# Nanobody design against Rnk

The target is the RNA polymerase-binding protein Rnk from Cytophagales.

Target sequence: MNTLIISRLDYQRLQQWIGRAKTDFNFSNNQTNEILRTVNEATLLDPADMPADVVTMNSRVRLTYPESNHTLEVQLVYPELANIEKKRISIFAPLAVAILGCRQGTLTKMNTPNGTVTIKIEEVIYQPEAAGHMAL

Starting nanobody, numbered sequentially along the chain: QVQLVESGGGLVQPGGSLRLSCAASGSGFIIFAMGWYRQAPGEQRESVASMDESGTPKYADSVKGRFTISRDNAKNTVALQMNSLKPEDTAVYYCHALVLSDEGLDEYWGQGTQVTVSS

Folding the sequences together gives this model.
Amino acid sequence: MNTLIISRLDYQRLQQWIGRAKTDFNFSNNQTNEILRTVNEATLLDPADMPADVVTMNSRVRLTYPESNHTLEVQLVYPELANIEKKRISIFAPLAVAILGCRQGTLTKMNTPNGTVTIKIEEVIYQPEAAGHMAL
Amino acid sequence: QVQLVESGGGLVQPGGSLRLSCAASGSGFIIFAMGWYRQAPGEQRESVASMDESGTPKYADSVKGRFTISRDNAKNTVALQMNSLKPEDTAVYYCHALVLSDEGLDEYWGQGTQVTVSS
Repeated sequence: MNTLIISRLDYQRLQQWIGRAKTDFNFSNNQTNEILRTVNEATLLDPADMPADVVTMNSRVRLTYPESNHTLEVQLVYPELANIEKKRISIFAPLAVAILGCRQGTLTKMNTPNGTVTIKIEEVIYQPEAAGHMAL
Repeated sequence: QVQLVESGGGLVQPGGSLRLSCAASGSGFIIFAMGWYRQAPGEQRESVASMDESGTPKYADSVKGRFTISRDNAKNTVALQMNSLKPEDTAVYYCHALVLSDEGLDEYWGQGTQVTVSS
């Protein structure tokens, strides 16, 4: 399964943030174009219809590095809440681009300055849609 | 950027002990996992021990029970206590860190430190 699933609400919010990205957060066109490409290829569902095991905005996820099976928990957030040292990663960061819309269990790759890294989505720990937190 | 500073190698007799240490410095990142690889002459580099932020260790089968990894998350340091050393442990040991930053997830390597076990 390579089809990404993104909620219509997250899609709308992402489009708004992409329009603000160069003004408010000084992100490059390459960063915003990468997330745009990802979301434009996705299947869109209403928030109530989102499968619980899909990574959505504001989700907390456990990631595994397959070569060592080590794990890290992160939360995807919109840029104003980003704080890497508190494990809140911006949607425009390469890791977030690589995992948004993917299902639990998926192996995904992200580009880094030194090459390509593979990450497994081990578990969606918290998904706002599944928890009934639709207003986030 | 992340810089890895390592220490602790040397020459030791079979049955002896050494302690390797490595510190990651810099800001704007978190350490996903940190540990050691080693490479003997003519062989491929292999994982020895590593530890994630939660403190879960992973060891190569060849060192289980003899090596102990520990990590201080506040200082971004990791140490490897190597006991009951054998000639087969002779190698260059490289500190390794898997680091998450705003630029993504990437690997960093130390310069390596020689461990020699011989009588």

All structures and binding effects described here are predicted by computer rather than measured in a laboratory.

1. What happens with L105->A, which shortens a leucine in the binder's CDR3 loop that rests against target residues M110, V117 and I119? Predicted binding is weaker, so the starting design remains the incumbent, the best design so far. The variant cannot be placed reliably on the target. Alanine is probably too short to cover this nonpolar patch.

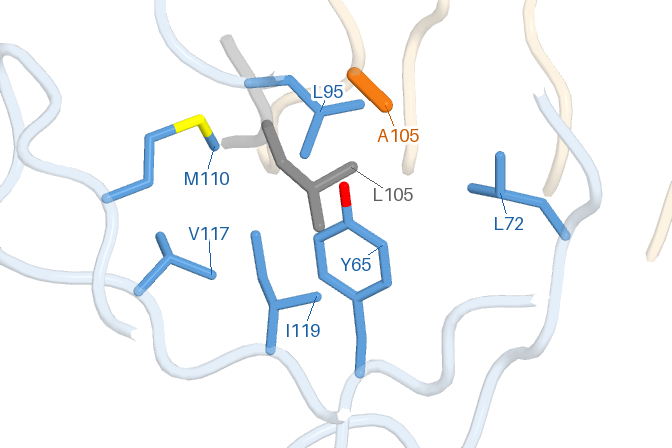
L105->A, with the old side chain in gray, the new one in orange and target residues, including M110, V117 and I119, in blue. Throughout, dashed lines are the polar contacts of just the one model drawn; a bond that most other predictions lack is treated as absent in the text.

2. How does F29->L fare in CDR1, where the phenylalanine only grazes target I84 and E85? It brings a large predicted loss, and no dependable binding arrangement emerges. Such light contacts do not explain the result, though the ring may support the shape of its own loop.

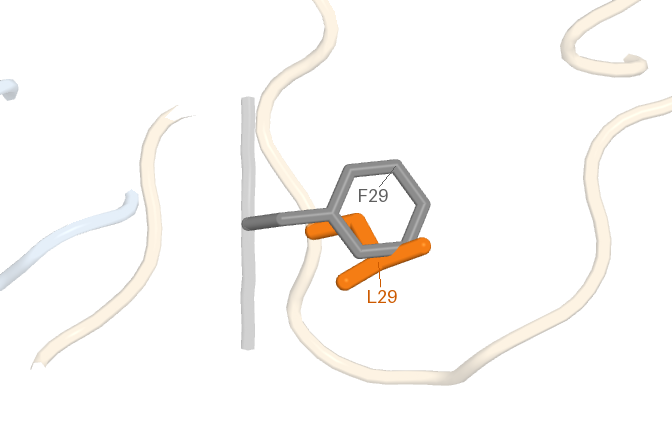
F29->L, with no target residue near enough to be drawn.

3. What does G28->I do to a CDR1 glycine that lies just within reach of target I84 and E85? Predicted binding is much weaker, and the binder's placement becomes uncertain. A bulky, branched side chain may crowd this spot or restrict the bend of the loop.

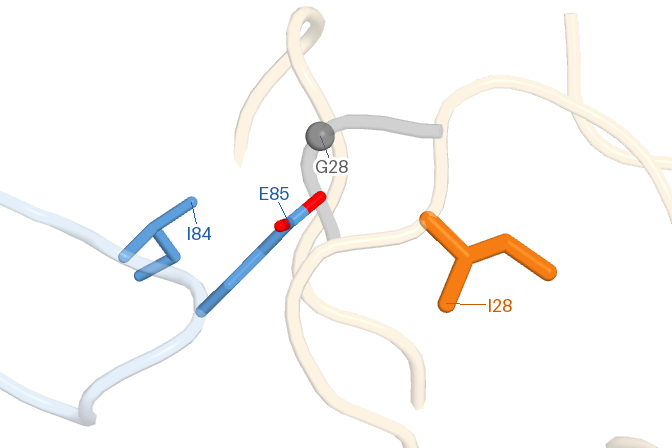
G28->I, with the variant laid onto the earlier design's pose beside target I84 and E85.

4. The binder's E53, in CDR2, forms a salt bridge with target K87, so what follows from E53->L? The swap gives a predicted loss. Leucine only brushes target L72 and K87, which seems a poor exchange for a pair of opposite charges.

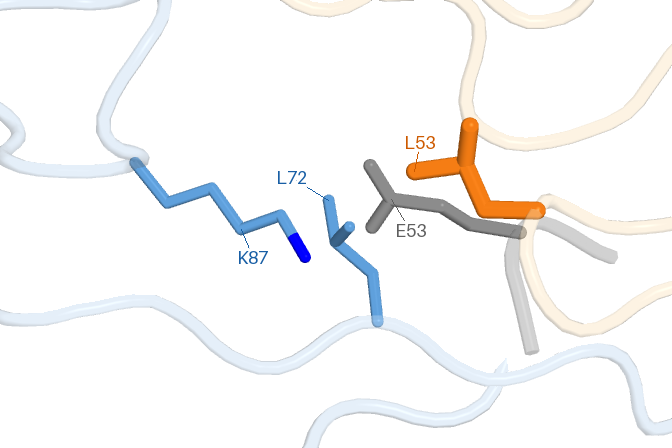
E53->L beside target L72 and K87.

5. What is the effect of S101->G, at a CDR3 serine that makes only faint contact with target I84? The predicted loss is large, with no trustworthy model of the complex. That contact hardly accounts for it, but glycine could loosen the loop that presents the binder's L100 and L105.

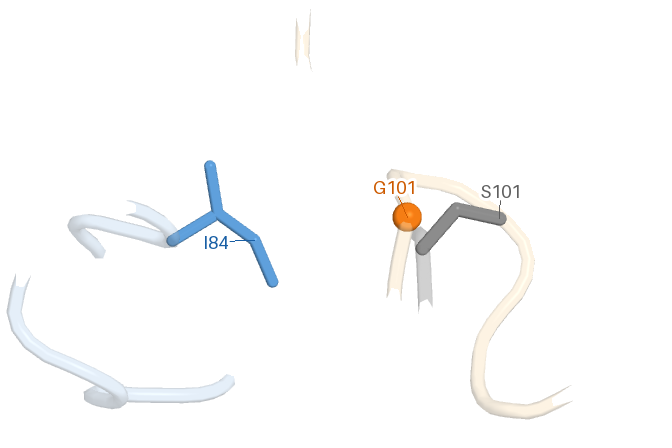
S101->G near target I84.

6. How do L100->F and L105->I work together in CDR3, where the first leucine lies against target I84 and L95 and the second against M110, V117 and I119? Predicted binding is far weaker, and the new contacts cannot be assigned. Both positions stay hydrophobic, which suggests that shape matters here, although either swap could be responsible.

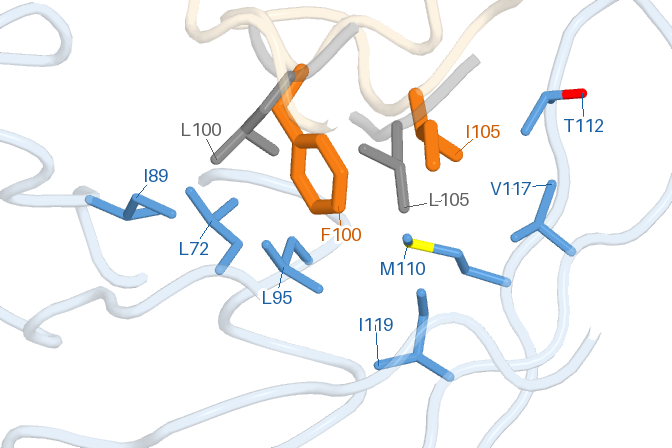
L100->F and L105->I among target residues including I89, L95, M110 and V117.

7. What comes of pairing D52->P, at a CDR2 aspartate lying against target H70, with L100->H, at the leucine touching target I84 and L95? The result is a large predicted loss, and the binder finds no clear position. Proline may distort CDR2, or the polar histidine may suit its oily surroundings poorly. This step cannot separate the two.

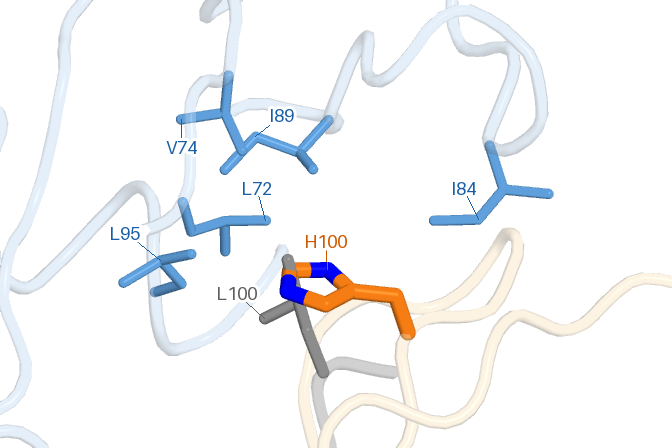
L100->H with target L72, V74, I84, I89 and L95.

8. What if S50->D puts a charge on the CDR2 position that hydrogen-bonds to target H70? Predicted binding is much weaker, and the starting design is still the incumbent. The variant's contacts are too uncertain to read. A site that suits a small, neutral hydroxyl may have trouble burying a carboxylate.

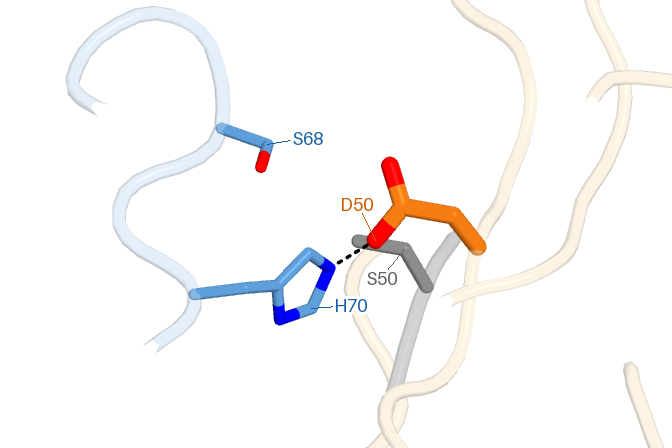
S50->D near target S68 and H70.

9. How does the binder respond to D52->G, which removes the aspartate side chain resting on target H70? There is a large predicted gain, and this variant becomes the incumbent. The backbone of G52 hydrogen-bonds to H70, while the binder's E53 picks up target L72 and its L98 picks up target V117. Binder F32 loses contact with H70, and binder K58 gives up a hydrogen bond to the backbone of target S68. Removing the side chain probably lets the CDR2 backbone approach the histidine more closely.

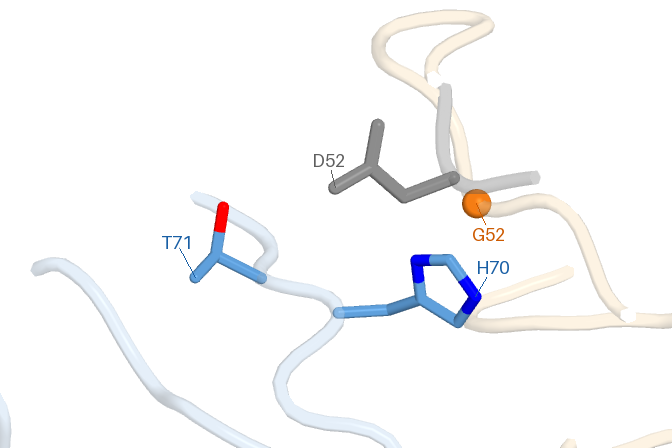
D52->G beside target H70 and T71.

10. What does P57->T change, given that this CDR2 proline has no consistent contact with the target? Predicted binding is stronger, and the swap is carried forward alongside G52. The threonine itself only skims target H70, but its binder neighbor T56 now hydrogen-bonds to that histidine. The benefit may be indirect, with the loop settling differently once the rigid proline is gone.

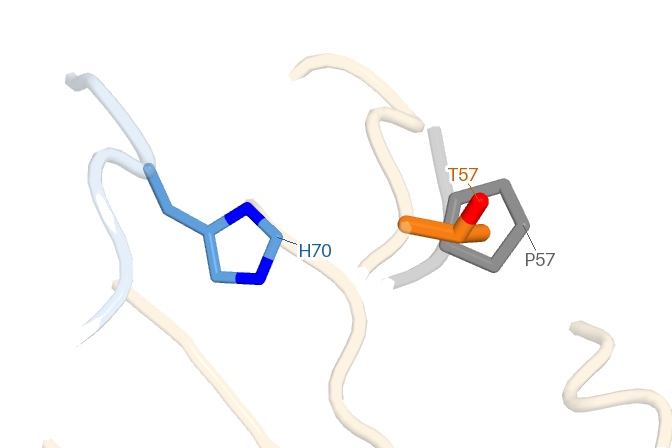
P57->T near target H70.

11. In the incumbent, the backbone of binder G28 hydrogen-bonds to target E85, so how does G28->A fare? Predicted binding is essentially unchanged, and glycine stays. Alanine lacks that bond and just reaches target I84, while the binder's L100 and E107 gain contacts with target L72 and V117, respectively. These shifts may cancel out, and the position appears to tolerate a methyl group better than the bulk of isoleucine.

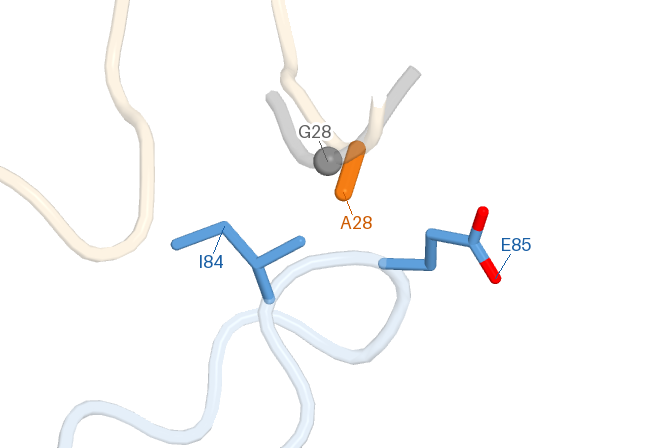
G28->A beside target I84 and E85.

12. What happens when G52->A adds a methyl group where the binder's backbone bonds to target H70? A large predicted loss follows. Binder A52 and F32 both lie against H70, but the backbone bond is gone. So are the hydrogen bonds from binder T56 to H70, from binder K58 to the backbone of target E67, and from binder G28 to target E85. Even this small side chain seems to push CDR2 out of its close fit.

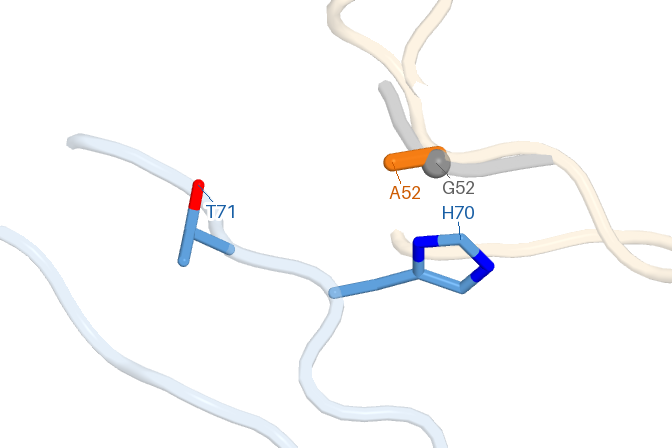
G52->A beside target H70 and T71.

13. How does S54->Y play out at a CDR2 serine that scarcely reaches target T71? Predicted binding stays about level, so the incumbent stands. Tyrosine spreads over target T71, L72, E73 and K87 and hydrogen-bonds to the E73 backbone, while binder L100 gains contact with L72. The added contacts do not explain the flat outcome, though the cost of immobilizing a large side chain might offset them.

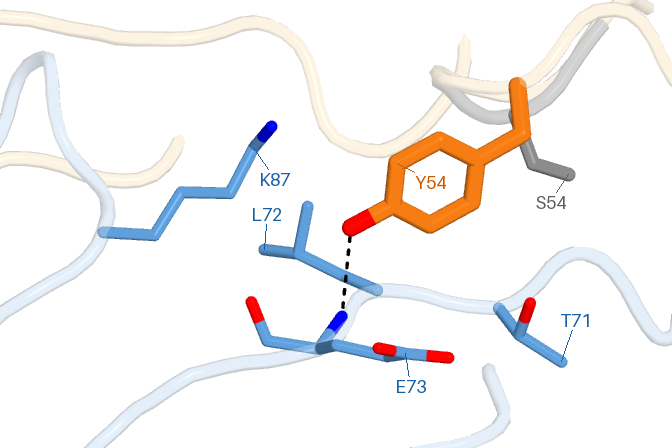
S54->Y with target T71, L72, E73 and K87.

14. What do G104->R and E107->N do in CDR3, where the glycine grazes target P94 and the glutamate's backbone hydrogen-bonds to target N114? Together they give a predicted gain, and both enter the incumbent. R104 lies against target P113, while N107 keeps the bond to N114 and adds one to the backbone of target T116. Binder D106 gains a bond to the N114 backbone, although binder G28 and I30 lose their contacts with target E85. A fuller hydrogen-bond network along this edge of the target may be the reason, but neither swap can be credited alone.

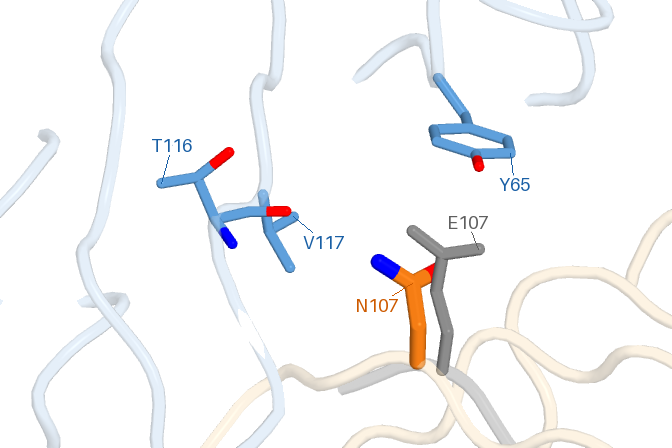
E107->N with target Y65, T116 and V117.

15. What results from two aromatic swaps, I30->F where CDR1 touches target L72 and K87, and R104->Y where CDR3 touches target P113? Predicted binding is far weaker. F30 keeps the same partners, and Y104 meets target P94, T112 and P113. Elsewhere, binder F32 trades target T64 for H70, and binder L100 trades target L95 for I89. One or both rings may shift these hydrophobic anchors out of their preferred seats.

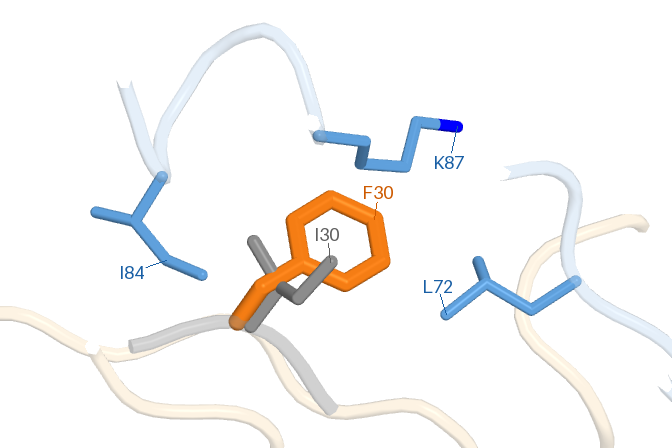
I30->F with target L72, I84 and K87.

16. What is the effect of D106->G, at a CDR3 aspartate that nestles against target T112 and N114 and hydrogen-bonds to both, including the N114 backbone? It is a predicted loss, and the aspartate is kept. Glycine makes only glancing contact with target T112 and V117, and binder N107 loses its bond to the backbone of target T116. The aspartate probably both holds the target loop and positions its own neighbor.

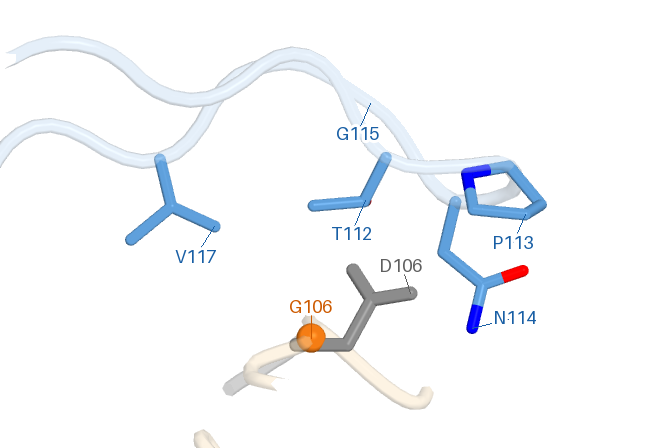
D106->G with target T112, P113, N114, G115 and V117.

The best design overall is the incumbent from step 14, which carries D52->G, P57->T, G104->R and E107->N. Its predicted binding is much stronger than that of the starting design, and its interface is modelled with confidence.

Final sequence: QVQLVESGGGLVQPGGSLRLSCAASGSGFIIFAMGWYRQAPGEQRESVASMGESGTTKYADSVKGRFTISRDNAKNTVALQMNSLKPEDTAVYYCHALVLSDERLDNYWGQGTQVTVSS

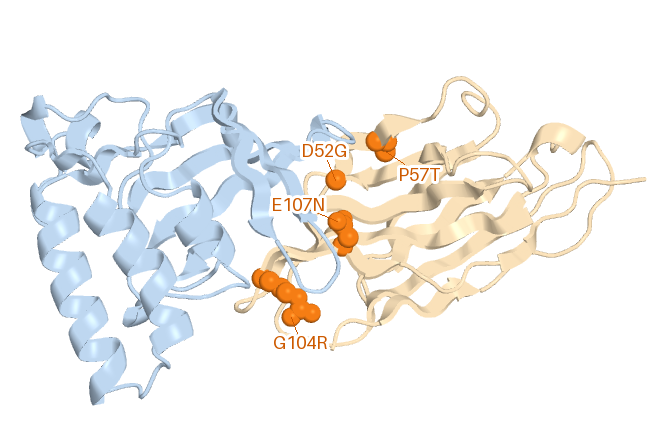
The whole final complex, with the target in pale blue, the binder in pale orange and the side chains that differ from the start as orange spheres.

What does this target want from a binder? The predictions favor a CDR2 that fits closely around target H70, with hydrogen bonds from binder S50, T56 and the backbone of G52. Glycine is preferred at position 52, threonine over proline at 57, and glutamate over leucine at 53, opposite target K87.

The predictions also favor keeping the hydrophobic anchors. Binder F32 lies across the target strands bearing L63, Y65 and L72, with binder I30 alongside, while binder L98, L100 and L105 cover target Y65, I84, L95, M110 and V117. Beside them, the short polar side chains of binder D106 and N107 bond to the target stretch from T112 to T116, and binder R104, favored jointly with N107, rests on target P113.

The predictions argue against a side chain at binder position 52, aspartate at 50, bulk at 28, and trimming F29, S101, L105 or D106. The paired swaps involving L100, and the aromatic pair at 30 and 104, are also disfavored. Extra contact alone, as with tyrosine at 54, need not strengthen predicted binding.